Side-chain edits to a minibinder for ribosomal protein bL25

An arginine on one of the target's strands meets the starting binder in three ways: through a backbone hydrogen bond, side-chain packing and a salt bridge. The target is the large ribosomal subunit protein bL25 from Clostridia, and the binder has 75 residues. Every structure and binding verdict here is predicted, and none is measured.

Target: MRSLVFSITDRNEKGYKVRKGGEIPCILYGQSLEVPIKAKITKRELINLLKSDGSSVILLNLNGINTPCVLKELQRDALGDIVHIDFQCVNKYEPIKLRTPINFIGQESLESKRLVVEVFVSDIQLQGLASDIPPIIEIDVSKLNYGDQITSRDIAIPVGVKIDFNEETIIAKVGAAK

Starting binder: MKFKIREEIGKGFVILKISFENGTVTFLLRKEGVTVLNKPELEKLTEEEKEMLEKLLEKGKKWFEELRREYKSNF

Modelled complex:
């Protein structure tokens, strides 16, 4: 029963000034927030956060208030230094919208037949409770043939999760490799 | 040249997105290896962008292994 809590502070300055001051700019957003909150985090605190289980919901302490969030995205420069962070605030009881990547598994079987998956949609927006939304959608393409198509209806959507795509939206198709 | 590097950290994986003027290539990094999630995007890149992409992917692999190592050492 340990809650992982990491401290952040609010800001008015732009991101480049935050970095010039030795901290890392971040933004908090979510359905429970009327407007995104611009904040900053020390490098030490970020290191502690990254060494914890980053796939878990964490508590961000801002002005004495702990807000449950997920680390959504990191932006790095060419040297590998983290220059910006997105945190998405979550609620155990409120649906959220997340863009979920699609991994087409079994592509090597197609490539051995000189076939390739032509991807039109590489991620989809899912809406549901954070605990119900899968981190990755996997679609097995190993048995597909030339000209076969993958549509929204081929995606196995967990109970309690909604997808915004029309059933007939083409996500990918199998074409010839050249 | 201009590029952006973004990462989405997941349980046991990282989604590495490398953006150039002509396109964004998305990689799934896992213990098992690297997968390109949007292979056709590679054809939109110039040869110079492809060369930089390879260098940045190798850095991304190193960053991923550092994250995995630190998790093991803390548990």
């Amino acid at each position: 029963m340990r809650s992982l809590v990491f401290s952040i502070t609010d800001r008015n300055e732009k991101g480049y000034k935050v970095r010039k001051g030795g901290e890392i700019p971040c933004i908090l957003y979510g359905q429970s927030l009327e407007v995104p909150i611009k904040a900053k985090i020390t490098k030490r605190e970020l290191i502690n956060l990254l060494k914890s289980d980053g796939s878990s919901v964490i508590l961000l302490n801002l002005n004495g208030i702990n807000t449950p969030c997920v680390l959504k995205e990191l932006q790095r420069d060419a040297l590998g230094d983290i220059v910006h962070i997105d945190f998405q605030c979550v609620n155990k009881y409120e649906p959220i919208k997340l863009r979920t990547p699609i991994n087409f598994i079994g592509q090597e079987s197609l490539e051995s037949k000189r076939l390739v998956v032509e991807v039109f949609v590489s991620d989809i927006q899912l809406q549901g409770l954070a605990s119900d939304i899968p981190p990755i959608i996997e679609i097995d393409v190993s048995k597909l043939n030339y000209g076969d198509q993958i549509t929204s209806r081929d995606i196995a959507i967990p109970v309690g999760v909604k997808i915004d795509f029309n059933e007939e939206t083409i996500i990918a198709k199998v074409g010839a490799a050249k | 040249m201009k590029f952006k590097i973004r990462e989405e950290i997941g349980k046991g994986f990282v989604i590495l997105k490398i953006s150039f003027e002509n396109g964004t290539v998305t990689f799934l990094l896992r213990k098992e290896g690297v997968t390109v999630l949007n292979k056709p995007e590679l054809e939109k890149l110039t040869e110079e962008e492809k060369e930089m992409l390879e260098k940045l992917l190798e850095k991304g692999k190193k960053w991923f292994e550092e994250l995995r190592r630190e998790y093991k050492s803390n548990f």

That arginine is target R76, contacted by binder I5, E7 and W63. Each trial edits the template, meaning the best binder so far, and is compared with it.

Q: Binder I5, in the first strand, lies against target R76 and shares a backbone hydrogen bond with it. How does I5Q affect recognition of the target?

A: Predicted recognition suffers badly, and no reliable pose emerges. Glutamine can make the same backbone bond, so the likely loss is isoleucine's nonpolar packing or its preference for strands.

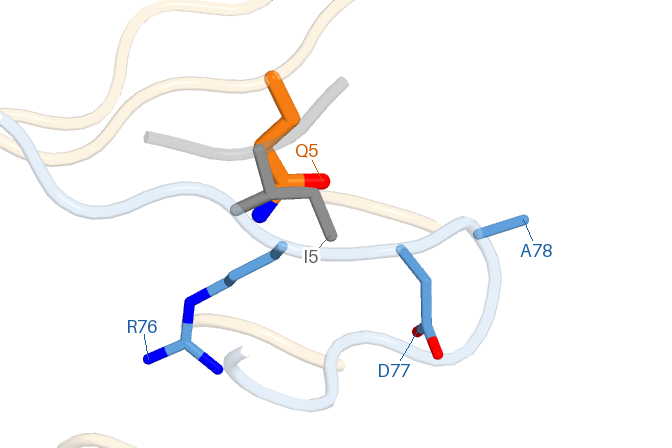
I5Q beside target R76, D77 and A78, with the old side chain gray, the new one orange and target residues blue. Throughout, dashed lines are the polar contacts of just the one model drawn; the text counts only contacts that most of the models share.

Q: Binder R6 rests against target E73 and Q75. If the template acquires R6K, which way does binding move?

A: Sharply downward, most likely, with no dependable placement of the binder. Lysine keeps the charge, which suggests that arginine's reach or flat guanidinium group matters.

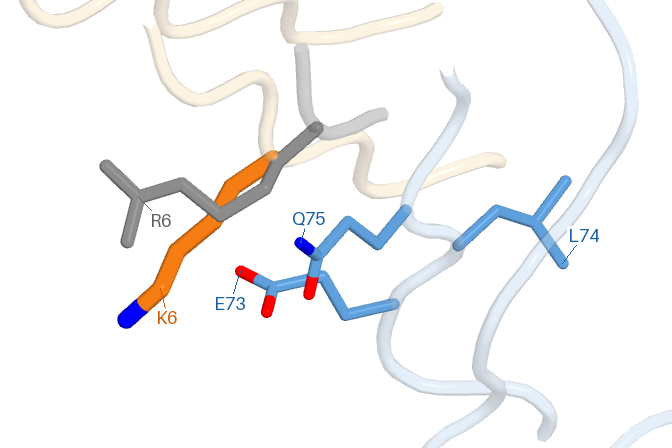
R6K overlaid on the template's pose, near target E73, L74 and Q75.

Q: Binder E70, in the second helix, grazes target K51. Which bin fits E70L: stronger binder, weaker binder or no change?

A: Stronger binder, by prediction, and E70L enters the template. L70 packs against target K51, probably suiting the lysine's hydrocarbon stem better than glutamate does.

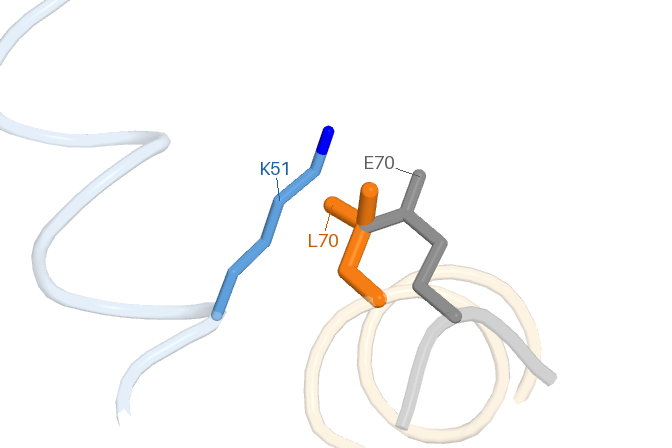
E70L beside target K51.

Q: Binder K39 forms a salt bridge with target E111, and binder Y71 leans on target L50 and K51. Should K39T with Y71L bind worse than the template?

A: Yes, it is predicted to be far worse, and its pose is uncertain. Threonine cannot keep the salt bridge and leucine reshapes the helix contact, so either could be responsible.

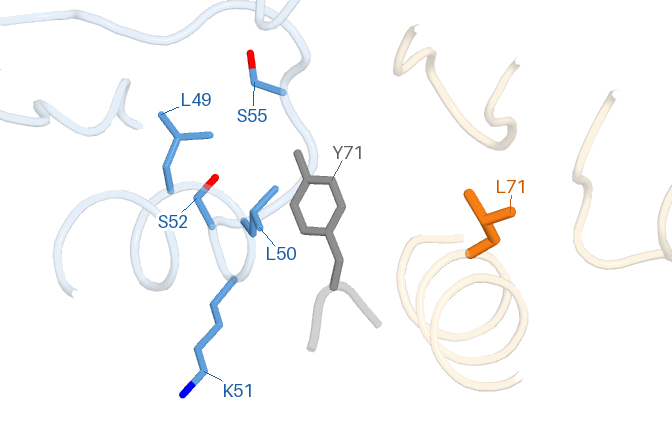
Y71L overlaid on the template's pose, near target L50, K51 and S52.

Q: Binder V36, in the fourth strand, only brushes target Q107. Is V36L a good or bad idea for binding?

A: Bad idea; modelled binding drops steeply. L36 holds no steady contact, although binder I9 picks up target L71. The contacts do not explain the drop.

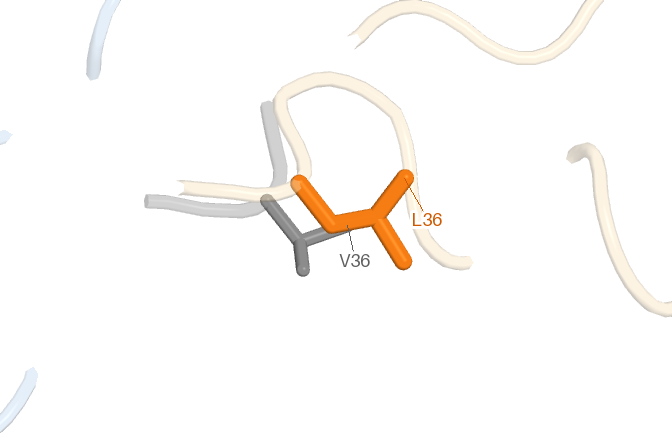
V36L, with no target residue close enough to draw.

Q: Binder I15 sits against target P101, and binder Y71 against target L50 and K51. Is I15V with Y71I neutral for binding?

A: No, it is predicted to be beneficial, and both edits join the template. V15 still meets target P101, while I71 only skims target L50 and K51. Lighter contact offers no clear reason for the gain, and neither edit can take sole credit.

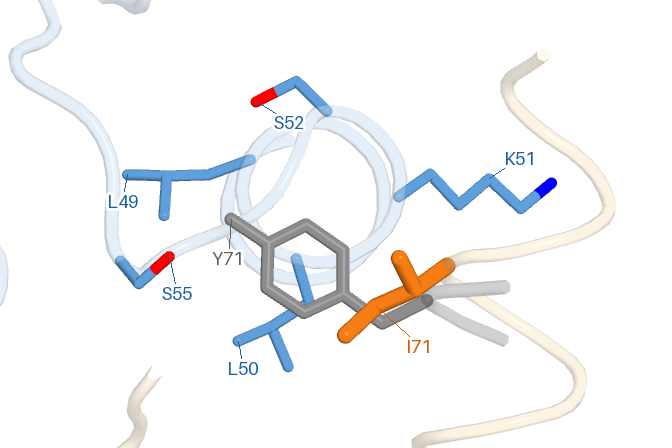
Y71I near target L50, K51 and S52.

Q: Binder P40, in the first helix, lightly touches target V117, E118 and V119. What does P40F do to recognition?

A: Computed recognition suffers greatly. F40 presses on target V116 and E118, and the pose shifts. Binder I9 gains a backbone bond to target K72 and binder F13 reaches target P101, but binder K59 and L70 lose target A78 and K51, respectively. The bulky ring may be accommodated at the second helix's expense.

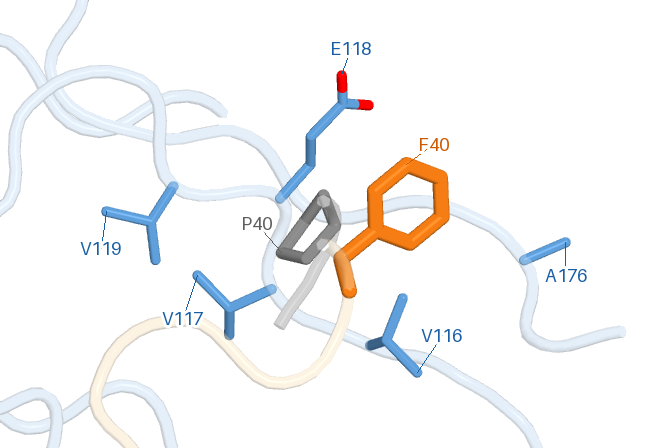
P40F near target V116, V117, E118 and V119.

Q: Binder E7 pairs with the backbone of target L74 and lies along target R76, forming a salt bridge. Binder R30 bridges to target E138. Where would binding go with E7W and R30K?

A: Far downward, most likely, and no trustworthy pose remains. Tryptophan removes a charge partner for target R76, and lysine may reach target E138 less well. Their effects cannot be separated here.

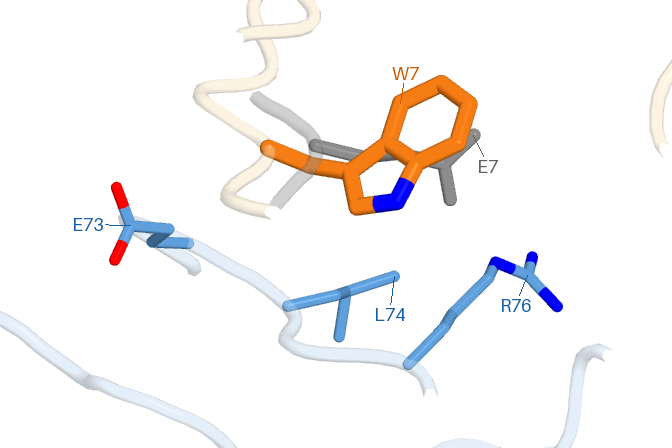
E7W overlaid on the template's pose, near target E73, L74 and R76.

Q: Binder L70 packs against target K51, and binder N74 skirts target K51, S52 and D53. Does L70E with N74D sort as stronger, weaker or unchanged?

A: Much weaker in the prediction, with an unresolved pose. The pair gives up the helpful leucine and adds negative charge near target D53, which may repel it.

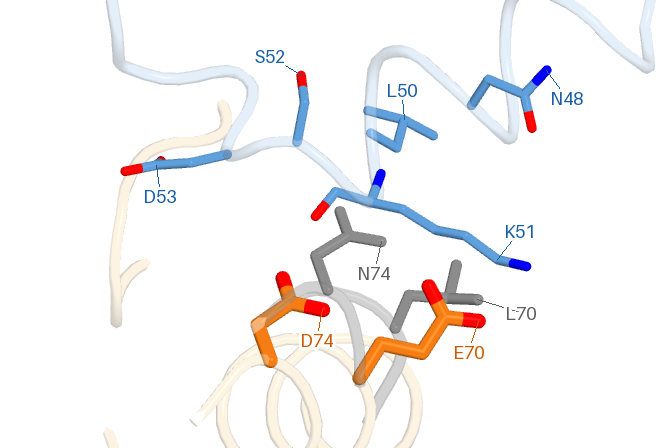
L70E and N74D overlaid on the template's pose, near target K51, S52 and D53.

Q: Binder F13 covers target P135 and I136, while binder K59 hydrogen-bonds to the backbone of target A78. Should F13L with K59R bind worse than the template?

A: Yes, far worse binding is expected. L13 keeps both partners, but R59 loses the hydrogen bond and hardly meets target A78. That loss, or leucine's smaller surface, could account for the result.

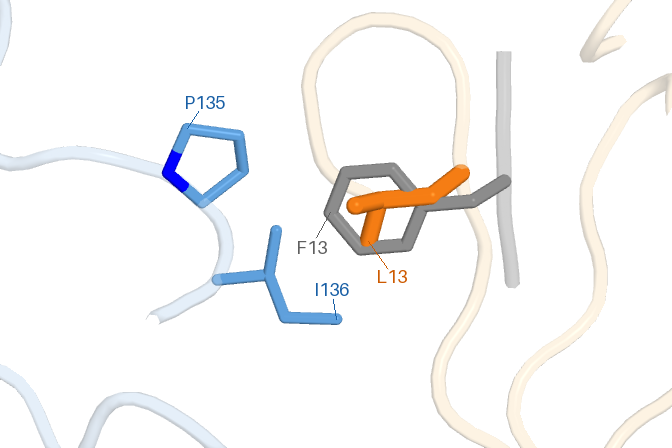
F13L beside target P135 and I136.

Q: Binder K11, in a loop, has glancing contact with target D53 and S55. K11Y: good idea or bad?

A: Bad idea; predicted affinity falls a long way. Y11 merely brushes target S56, L98, A130 and P135. Binder I9 gains target L71, but binder L70 loses target K51, so the ring may disturb the fit without finding a firm seat.

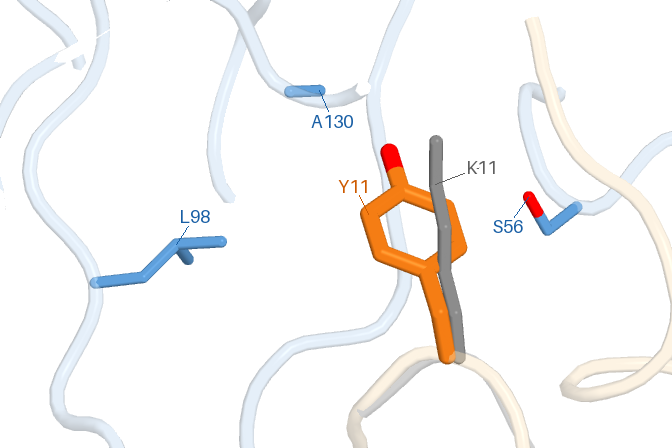
K11Y near target S56, L98 and A130, with the old binder laid onto the new pose.

Q: Binder I5 pairs with and lies against target R76, and binder I9 contacts target L74. Is I5H with I9Y a neutral change?

A: No, it is computed to be highly detrimental, leaving no credible pose. Both edits replace branched, strand-favoring side chains with more polar rings, which may unsettle the strand pairing.

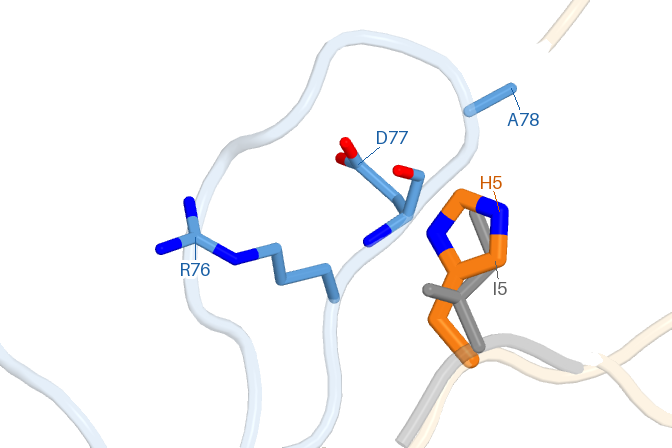
I5H overlaid on the template's pose, near target R76, D77 and A78.

Q: Binder E7 makes its salt bridge with target R76, and binder L70 rests on target K51. How does recognition respond to E7Q with L70E?

A: It suffers heavily in the prediction. Q7 keeps the backbone bond to target L74 and packs against target L74 and R76, but a hydrogen bond replaces the salt bridge. E70 only grazes target I47 and K51. Binder I9 and I71 gain packing on target L50 and K51, respectively, apparently too little to offset the lost charge pair and leucine.

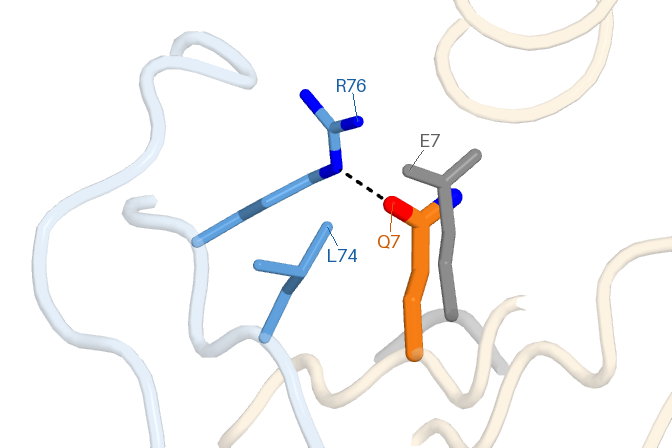
E7Q beside target L74 and R76.

Q: Binder I5 contacts target R76 through both backbone and side chain. Supposing the template takes I5D, which direction does binding move?

A: Steeply downward, most likely, with no reliable pose. An acid might seem a natural partner for arginine, but aspartate is short and poorly suited to strands. As with glutamine, isoleucine's shape and nonpolar surface are probably missed.

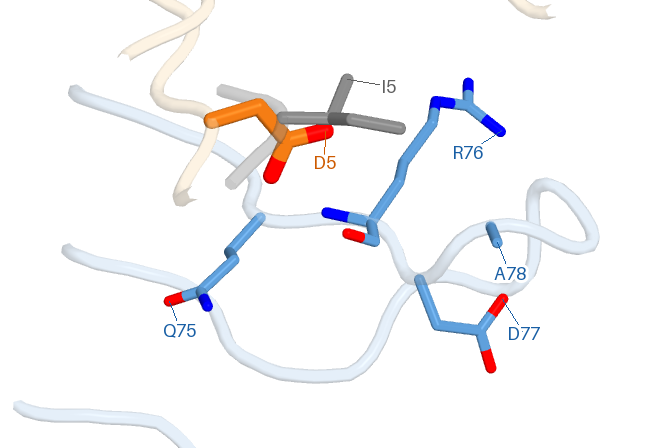
I5D overlaid on the template's pose, near target Q75, R76, D77 and A78.

Q: Binder P40 just reaches target V117, E118 and V119, and binder I71 skims target L50 and K51. Is P40N with I71R stronger, weaker or no different?

A: A stronger binder is predicted, and both edits pass into the template. N40 packs against target E118 and hydrogen-bonds to the backbone of target V119. R71 bonds to the backbone of target L50 and S52 and lies along target K51, while binder N74 settles onto target D53. The new hydrogen bonds plausibly drive the gain, though neither edit is tested alone.

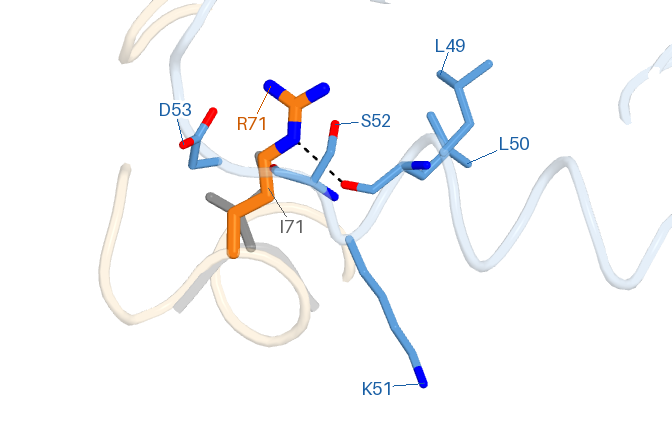
I71R near target L50, K51, S52 and D53.

Q: Binder E7 pairs its charge with target R76, and binder E43 lies against target K178. Should E7I with E43R bind worse than the template?

A: Yes, modelled binding is far worse. I7 keeps the backbone bond and packs against target L74 and R76 without a salt bridge, and R43 finds no lasting partner. Target L74 trades binder I9 for binder W63, which loses target G80. Removing two acids that face basic target residues is the likely cost.

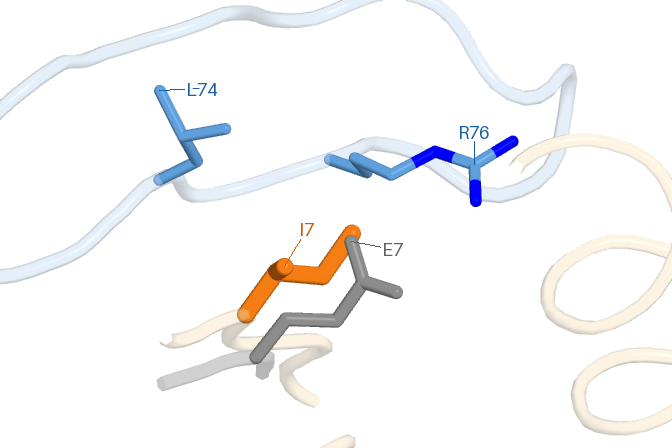
E7I beside target L74 and R76.

Q: Binder I5 lies on target R76, and binder N74 now rests on target D53. Is I5F with N74L neutral?

A: No, it is predicted to be very detrimental. F5 keeps its backbone bond and packing, but L74 scarcely reaches target D53, and binder R71 loses its bond to target L50. Binder R6, I9 and R30 gain contacts with target Q75, L71 and I136, respectively. Either loosening around the helix end or the ring's bulk may outweigh those gains.

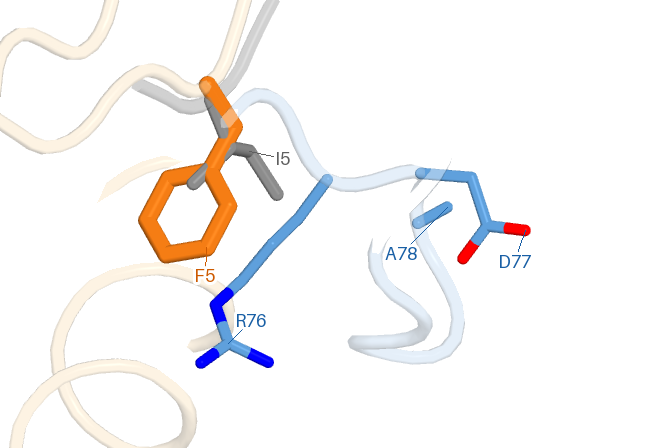
I5F beside target R76, D77 and A78.

The best design in the series carries I15V, P40N, E70L and Y71R relative to the start. It is predicted to bind far better, with a confidently modelled interface.

Final binder: MKFKIREEIGKGFVVLKISFENGTVTFLLRKEGVTVLNKNELEKLTEEEKEMLEKLLEKGKKWFEELRRLRKSNF

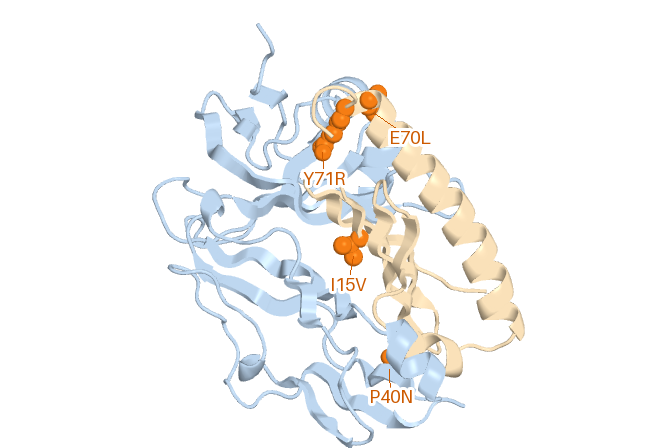
The final complex, with the target pale blue, the binder pale orange and side chains that differ from the start as orange spheres.

The predictions favor a binder whose first strand pairs with the backbone of target L74 and R76, with isoleucine at binder position 5 and arginine at 6. They also favor glutamate at 7, opposite target R76, although that evidence comes from paired edits. Nonpolar binder residues I9, F13 and V15 cover target L74, P135 with I136, and P101, while binder R30 and K39 keep salt bridges to target E138 and E111.

Around target L50 to D53, the favored binder offers leucine at 70 for packing, arginine at 71 for hydrogen bonds to the backbone, and asparagine at 74. Near target V119, it offers a small hydrogen-bonding asparagine at 40. The predictions argue against polar replacements at binder position 5, large rings at 11 or 40, and combinations that remove salt bridges. They also discourage assuming that conservative edits such as R6K and V36L are harmless.